# Nanobody design against a Desulfocurvibacter response regulator

The target is the CheY-like receiver portion of a Desulfocurvibacter africanus response regulator that also carries AAA-type ATPase and DNA-binding domains. The site spans an exposed strand and the neighbouring helices and loops, where hydrophobic side chains lie among charged ones.

Target sequence: MPISVLVLDSEKVFQTSVARKLRLHDIRVLTRPGFEGLKPILESLRFDALLLDAALLRASLDPLRAVLAAHPAMAVILTASSEDAAVVRQTSALVAECLVKPIHPDTLLASVERHAGEKPECAD

The binder is a 116-residue nanobody (VHH), starting from: QVQLVESGGGLVQPGGRLRLSCAASGFTFGGGWVQWYRQSPGTERELVAAIVLKIDLTDYGDSVKGRFTISRDNAKTTVYLEMNSLKPEDTATYYCSAGVRRTSYWGRGTQVTVSS

Predicted structure:
């Protein structure tokens, strides 16, 4: 269960709430407001999942495509409001799951555990 | 095998300072991250500070920001938590945790008590 998660979301209250919930379940969490400066972080740490706010992709999907090309084993869980339906559609083949805000903390935790914790493929 | 040992806790007066150490054995500080957590009786564990070892990226819980500083010494494989301007609310057991690849390691904790 030693999962590590990167949270990209510009909303501090959501970030804080998400990080607190995940950390109570022994999940390591780093929060950032966006893609700026992310490359050295991803080169320094391995993350099992990326929780990504769809609002960060409104201008372009290029940052997401770049991250996935460099880190293909990292699962992406998209979080979205109703106003980001176009981003949700455009990313459907790239992400493991999309969660529509408001998101219950237990739903978020279950999604993280499903997509990051389900890969103990070298358990033996 | 990774082992983590916290030390440096104790009793201090409000406004005092302490430095906690988290000595690691069985891994090198080439990658990964270290976090300090604390827990008071009757409360949930909370993040105090974190450091991403390769790039020295640090983060702090809101209640300690500006008062606490996380740092490291690679030669001694030790992470420090410098605690200044201590308050009674900082009374807790402090734990260090290291993330190495897919595994988390925890120390047994060190007690900090801030009281008159």
């Amino acid at each position: 269960m030693p999962i590590s998660v990167l949270v990209l979301d510009s909303e501090k209250v959501f970030q804080t709430s998400v990080a607190r919930k995940l950390r109570l379940h022994d999940i390591r969490v780093l929060t950032r407001p966006g893609f700026e400066g992310l490359k050295p972080i991803l080169e320094s740490l391995r993350f099992d999942a990326l929780l990504l706010d769809a609002a960060l992709l409104r201008a372009s999907l290029d940052p997401l495509r770049a991250v996935l090309a460099a880190h293909p084993a990292m699962a992406v869980i998209l979080t979205a409001s109703s106003e980001d339906a176009a981003v949700v559609r455009q990313t459907s083949a790239l992400v493991a799951e999309c969660l529509v805000k408001p998101i219950h903390p237990d739903t978020l935790l279950a999604s993280v555990e499903r997509h990051a914790g389900e890969k103990p493929e070298c358990a033996d | 095998q990774v082992q983590l040992v916290e030390s440096g806790g104790g009793l201090v007066q409000p406004g005092g300072r302490l430095r906690l150490s988290c000595a690691a054995s069985g891994f090198t500080f080439g990658g990964g991250w270290v976090q300090w957590y604390r827990q008071s009786p009757g409360t949930e564990r909370e993040l105090v500070a974190a450091i991403v070892l390769k790039i020295d990226l640090t983060d702090y819980g809101d209640s300690v920001k500006g008062r606490f500083t996380i740092s490291r010494d690679n030669a001694k494989t030790t992470v420090y938590l410098e605690m200044n301007s201590l308050k009674p609310e900082d009374t807790a057991t402090y734990y260090c945790s290291a993330g190495v690849r897919r595994t988390s390691y925890w120390g047994r904790g060190t007690q900090v008590t801030v009281s008159s």

Numbering is sequential along each chain and follows no antibody scheme. Nothing here is measured: all structures and effects on binding are model predictions. Each step makes swaps in the binder and is compared with the working design, the most favorable one up to that point.

## 1. Position 33

The CDR1 swap p.Trp33Tyr brings a large predicted loss. Trp33 lies against target Arg28, Val29, Leu30 and Leu45, whereas the tyrosine variant cannot be placed reliably. A smaller, more polar ring probably covers this patch less well.

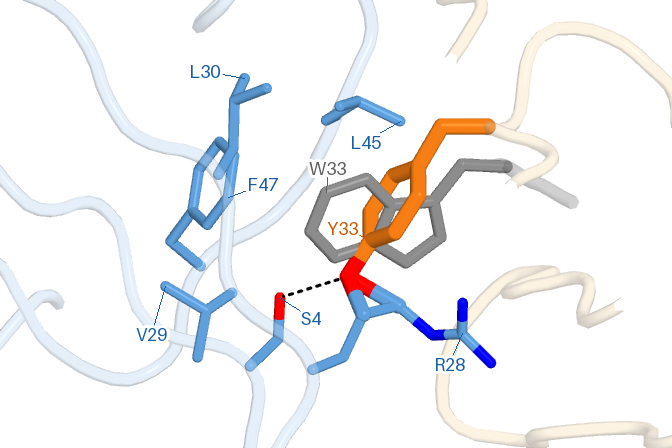
Close-up of p.Trp33Tyr with target Arg28, Val29, Leu30 and Leu45, showing the old side chain in gray, the new in orange and target residues in blue. In every panel, a dashed line is a polar contact in that particular model; only those that persist from model to model count as bonds in the text.

## 2. Position 97

In CDR3, p.Ser97Gly is predicted to be very damaging. Ser97 hydrogen-bonds to target Arg28, and with glycine the binding mode becomes uncertain. Losing the hydroxyl and loosening the backbone could both contribute.

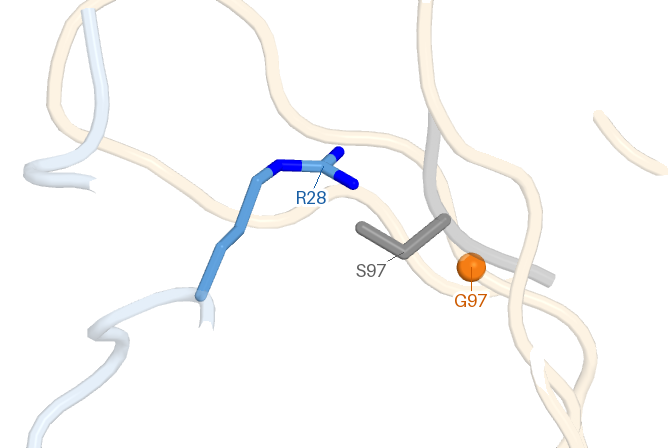
The p.Ser97Gly swap with target Arg28.

## 3. Position 52

A large predicted loss follows p.Val52Leu in CDR2. Val52 rests against target Leu45, but leucine yields no dependable complex. Both are hydrophobic, which suggests a problem of shape: leucine branches farther from the backbone.

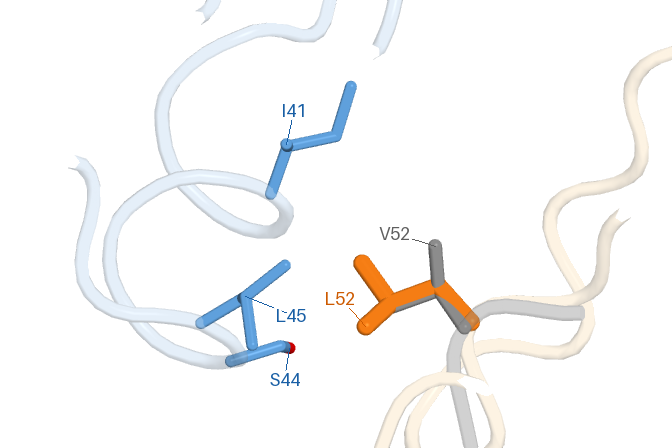
The p.Val52Leu swap with target Ile41, Ser44 and Leu45.

## 4. Position 52

The swap p.Val52Tyr is predicted to be severely damaging. Valine's contact with target Leu45 gives way to an unresolved arrangement, perhaps because the ring needs more room than this spot offers.

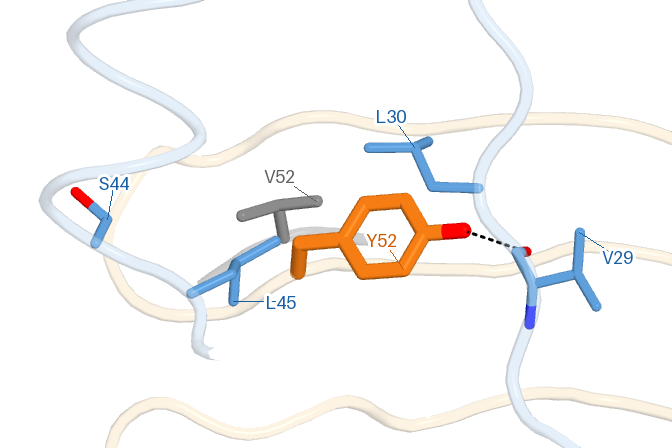
The p.Val52Tyr swap with target Leu30, Ser44 and Leu45.

## 5. Positions 55, 59 and 99

Together, p.Ile55Ala/p.Asp59Trp/p.Gly99Ser give a large predicted loss. In CDR2, Ile55 covers target Pro40 and Ile41 while Asp59 grazes target Thr31; Gly99 in CDR3 just reaches target Arg28. The variant has no reliable placement. Alanine removes hydrophobic surface and tryptophan adds bulk, but their effects cannot be separated from each other or from serine's.

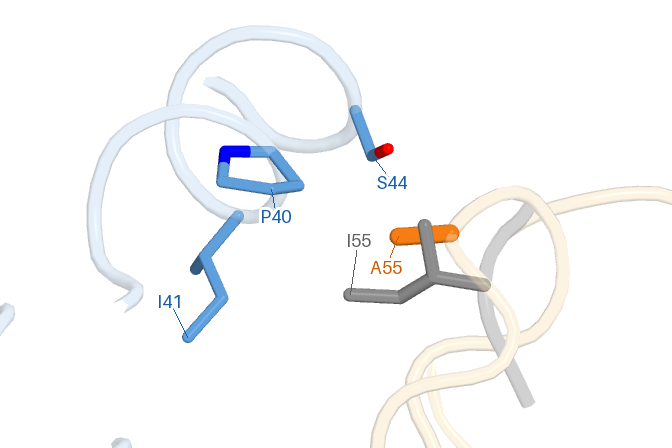
The p.Ile55Ala swap with target Pro40, Ile41 and Ser44.

## 6. Position 104

For p.Ser104Thr in CDR3, the result is a predicted loss. Serine hydrogen-bonds to target Arg28, while threonine only brushes Arg28 and Pro2. Binder Arg102 also loses its contact with target Arg46 and its salt bridge to Asp48, although binder Asp62 gains a bridge to target Lys12. The extra methyl may nudge the loop out of position.

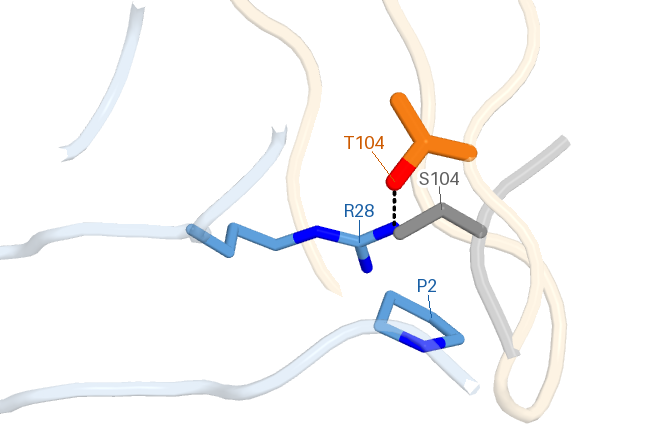
The p.Ser104Thr swap with target Pro2 and Arg28.

## 7. Position 99

The CDR3 swap p.Gly99Leu is predicted to be advantageous. Where glycine hardly reaches target Arg28, leucine settles against it, plausibly using the nonpolar stretch of the arginine side chain. This seems to outweigh the loss of hydrogen bonds from binder Arg45 to the target's Arg23 backbone and from the binder's Ala98 backbone to Arg28. Leu99 joins the working design.

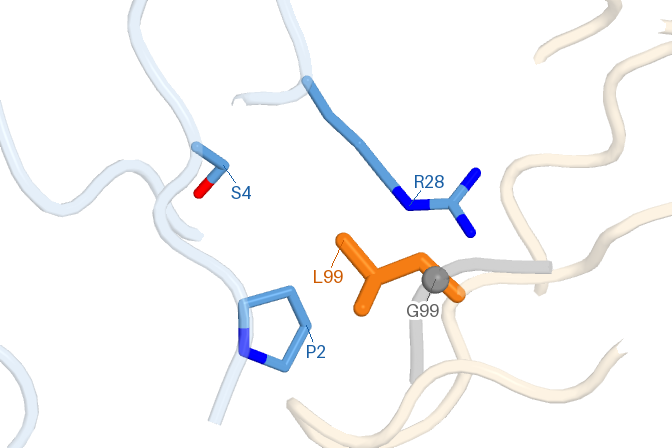
The p.Gly99Leu swap with target Pro2, Ser4 and Arg28.

## 8. Position 59

With p.Asp59Tyr in CDR2 comes a large predicted loss. Asp59 now makes only glancing contact with target Arg23, and the tyrosine variant finds no clear binding mode. So faint a contact explains little, though the ring may crowd the interface.

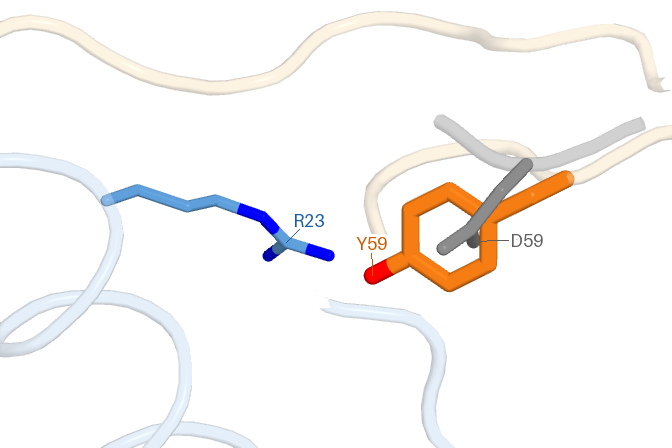
The p.Asp59Tyr swap with target Arg23.

## 9. Position 59

The swap p.Asp59Thr produces a predicted gain. A faint contact with target Arg23 is exchanged for one with Leu30, and binder Ser104 comes to rest against target Pro2. A small, uncharged residue may suit the edge of the hydrophobic patch better than a carboxylate or a large ring. Thr59 is carried forward.

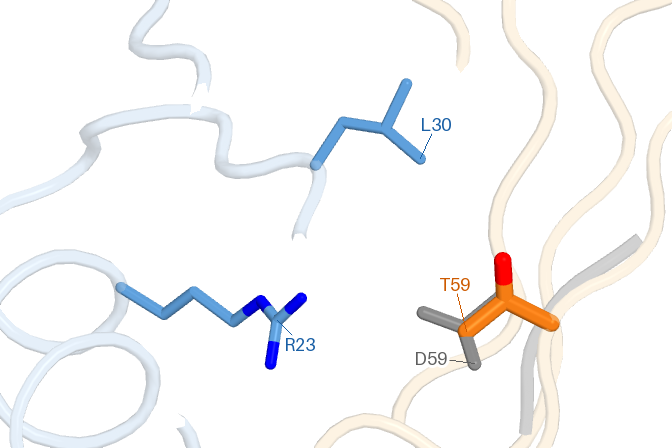
The p.Asp59Thr swap with target Arg23 and Leu30.

## 10. Position 30

In CDR1, p.Gly30Ser is predicted to be tolerated, with essentially no change. Neither residue makes lasting contact with the target, which fits the neutral result. The working design keeps glycine.

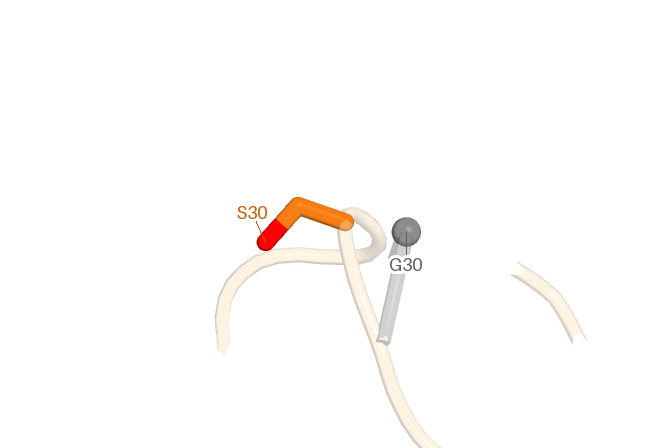
The p.Gly30Ser swap, with no target residue close enough to draw.

## 11. Position 102

The CDR3 swap p.Arg102Lys leaves predicted binding about level. Both side chains lie against target Met1, suggesting that either long, basic residue can serve. Lysine avoids arginine's close approach to the like-charged target Arg46, without evident benefit. Arg102 stays.

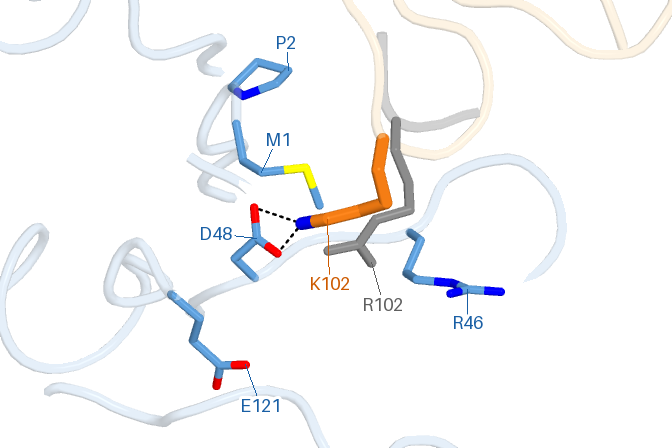
The p.Arg102Lys swap with target Met1, Arg46 and Asp48.

## 12. Position 35

In CDR1, p.Gln35Tyr causes a large predicted loss. Glutamine hydrogen-bonds to target Arg28, while the tyrosine variant cannot be positioned with confidence. A rigid ring probably cannot put its hydroxyl where the flexible amide sits.

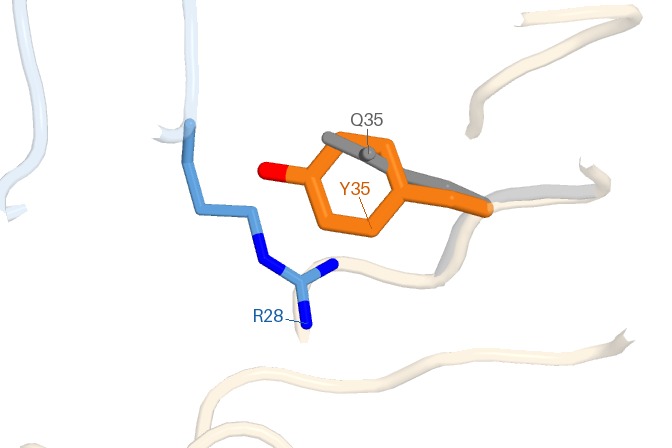
The p.Gln35Tyr variant laid onto the earlier design's pose, with target Arg28.

## 13. Positions 33, 52 and 99

The combination p.Trp33Tyr/p.Val52Tyr/p.Leu99Gly is predicted to be highly damaging. It replaces Trp33, whose patch now includes target Phe47; Val52, against target Leu45; and Leu99, against target Pro2 and Arg28. No trustworthy complex emerges. Each tyrosine alone gave a large predicted loss earlier, and glycine undoes step 7, so any of them could contribute.

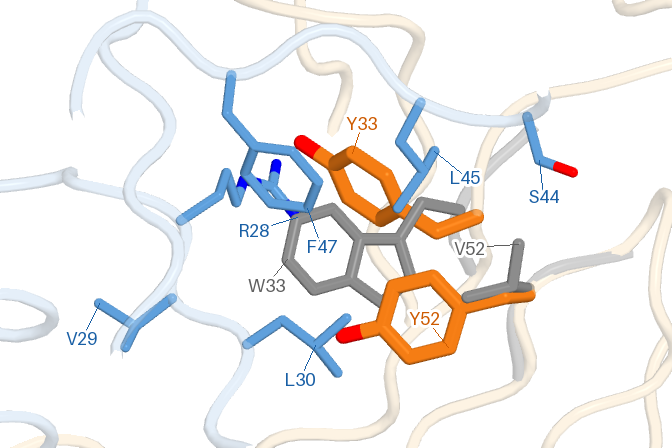
The p.Trp33Tyr/p.Val52Tyr swaps laid onto the earlier design's pose, with target Arg28, Leu30, Leu45 and Phe47.

## 14. Position 57

Shortening a CDR2 side chain with p.Leu57Val leads to a large predicted loss. Leucine spans target Leu30 and Ile41, but valine reaches only Ile41. It probably fills too little of the space between them.

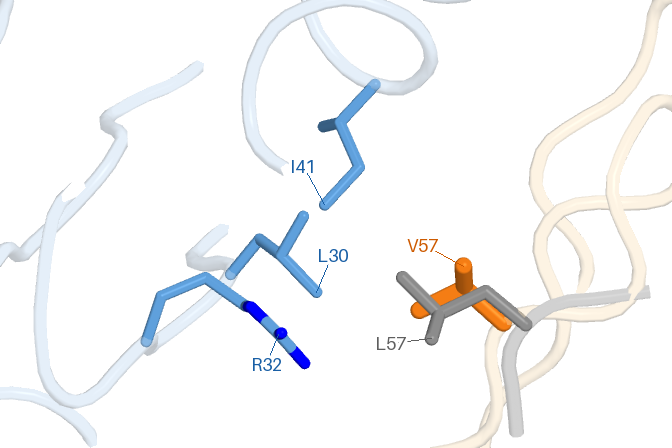
The p.Leu57Val swap with target Leu30, Arg32 and Ile41.

## 15. Position 57

The swap p.Leu57Met is predicted to be damaging, though less so than valine. Methionine keeps leucine's contacts with target Leu30 and Ile41, so these do not explain the result. Its flexible, unbranched chain may fit less snugly.

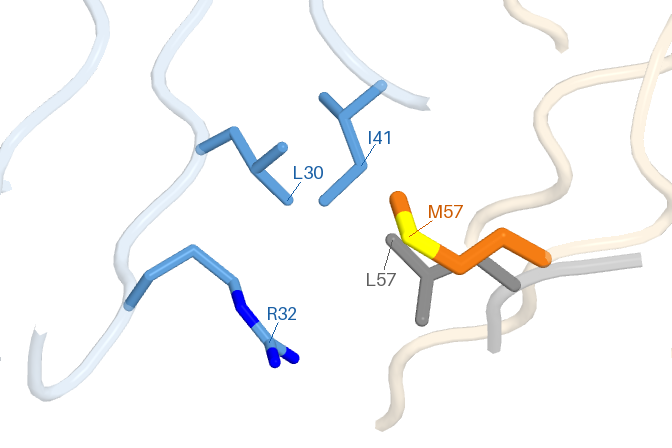
The p.Leu57Met swap with target Leu30, Arg32 and Ile41.

## 16. Position 52

Made on the current working design, p.Val52Tyr again gives a large predicted loss. Valine still meets target Leu45, and tyrosine still leaves the binder's placement uncertain. Leu99 and Thr59 apparently do not compensate for the ring.

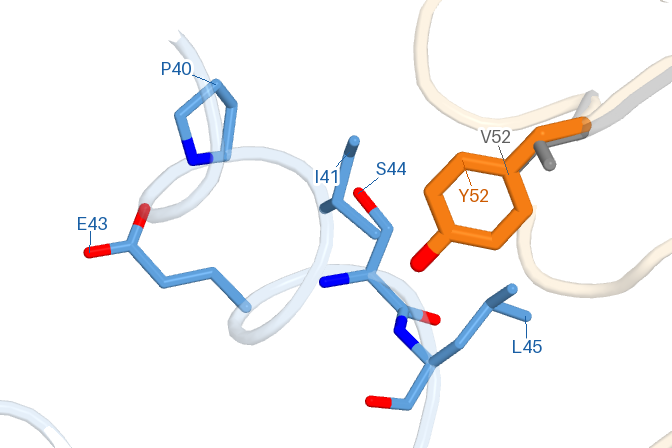
The p.Val52Tyr variant laid onto the earlier design's pose, with target Ile41, Ser44 and Leu45.

## 17. Positions 52, 98 and 101

A predicted gain accompanies p.Val52Ile/p.Ala98Leu/p.Arg101Gly. Ile52 keeps the contact with target Leu45 and, like valine, branches next to the backbone. In CDR3, Ala98 skims target Arg28, whereas Leu98 has no persistent partner. Gly101 lightly meets target Arg46, where Arg101 had no stable contact; removing a positive charge near it might help.

Binder Leu57 loses its contact with target Leu30, so that contact alone is unlikely to explain step 14. No single swap can be credited, and all three enter the working design.

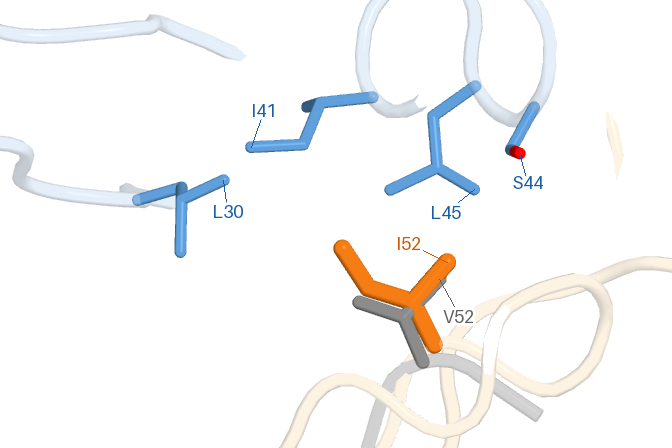
The p.Val52Ile swap with target Leu30, Ile41, Ser44 and Leu45.

## 18. Positions 52, 99 and 101

The set p.Ile52Tyr/p.Leu99Gly/p.Gly101Arg results in a large predicted loss. Beforehand, Ile52 meets target Leu45, Leu99 meets target Pro2 and Arg28, and Gly101 grazes target Arg46. Afterwards the model offers no convincing arrangement. Tyr52 is a likely contributor given steps 4 and 16, but its share is not isolated here.

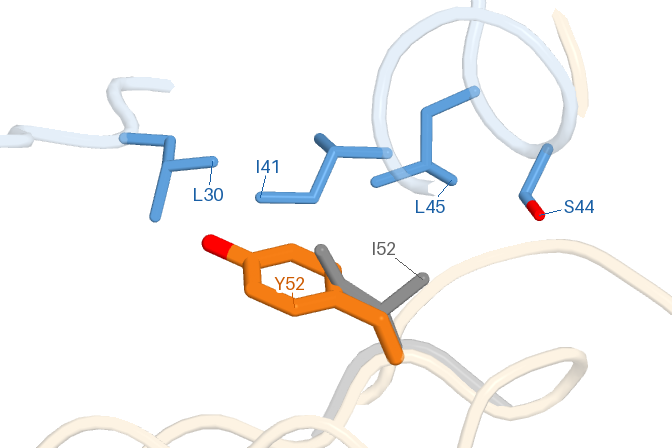
The p.Ile52Tyr swap with target Leu30, Ile41, Ser44 and Leu45.

## 19. Position 55

In CDR2, p.Ile55Phe is predicted to be strongly damaging. Phenylalanine keeps isoleucine's contacts with target Pro40 and Ile41 and adds Ser44. Binder Ile52 gains target Leu30, and binder Lys54 trades its packing against Ser44 for a hydrogen bond. However, binder Gln35 loses its hydrogen bond to target Arg28, and binder Leu57 parts from target Ile41. The ring seems to gain local contact by displacing the rest of the interface.

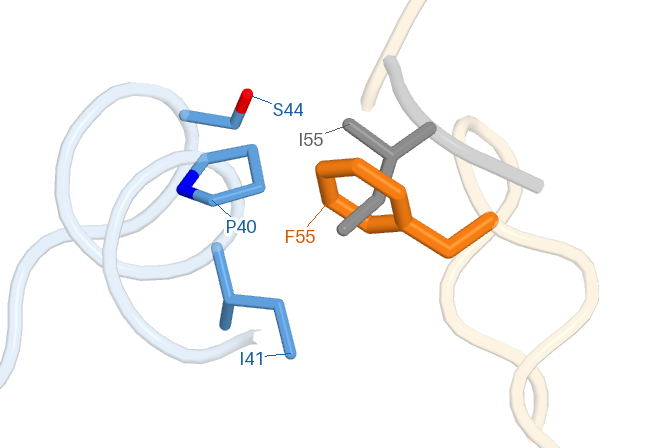
The p.Ile55Phe swap with target Pro40, Ile41 and Ser44.

## The resulting design

The best design overall comes from step 17 and carries p.Val52Ile/p.Asp59Thr/p.Ala98Leu/p.Gly99Leu/p.Arg101Gly. It shows a large predicted gain over the start, with a confidently modelled interface.

Final sequence: QVQLVESGGGLVQPGGRLRLSCAASGFTFGGGWVQWYRQSPGTERELVAAIILKIDLTTYGDSVKGRFTISRDNAKTTVYLEMNSLKPEDTATYYCSLLVGRTSYWGRGTQVTVSS

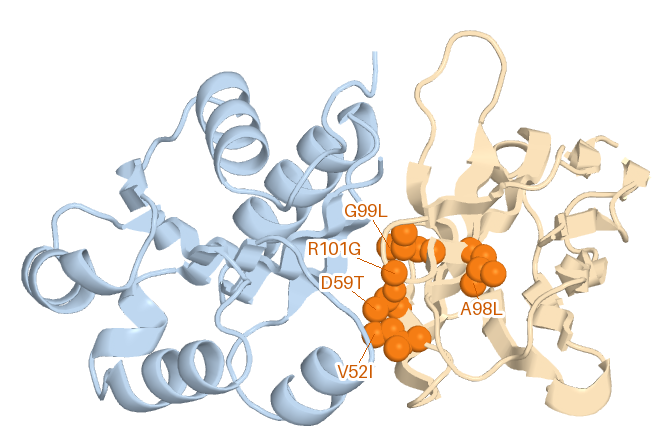
The whole final complex, with the target pale blue, the binder pale orange and side chains that differ from the start as orange spheres.

## What this target wants from a binder

The predictions favor closely fitted hydrophobic side chains over the target's strand and adjoining helix. Binder Trp33 covers target Arg28, Val29, Leu30, Leu45 and Phe47. Position 52 suits a beta-branched residue, valine or isoleucine, against target Leu45. Binder Ile55 covers target Pro40 and Ile41, with Leu57 also against Ile41.

Around target Arg28, the model prefers both polar and nonpolar partners: binder Gln35 for a hydrogen bond, Leu99 for packing, and serines retained at 97 and 104. Nearby, position 102 accepts arginine or lysine, while position 59 in CDR2 favors small, neutral threonine. Modelled salt bridges complete the interface, joining binder Glu44, Arg45, Asp62 and Arg102 to target Arg20, Asp26, Lys12 and Asp48, respectively; the three framework positions are untested.

The predictions argue against tyrosine at binder positions 33, 35, 52 and 59, and phenylalanine at 55. They also disfavor leucine at 52, valine or methionine at 57, glycine at 97 and threonine at 104, so even chemically similar swaps deserve caution at this site.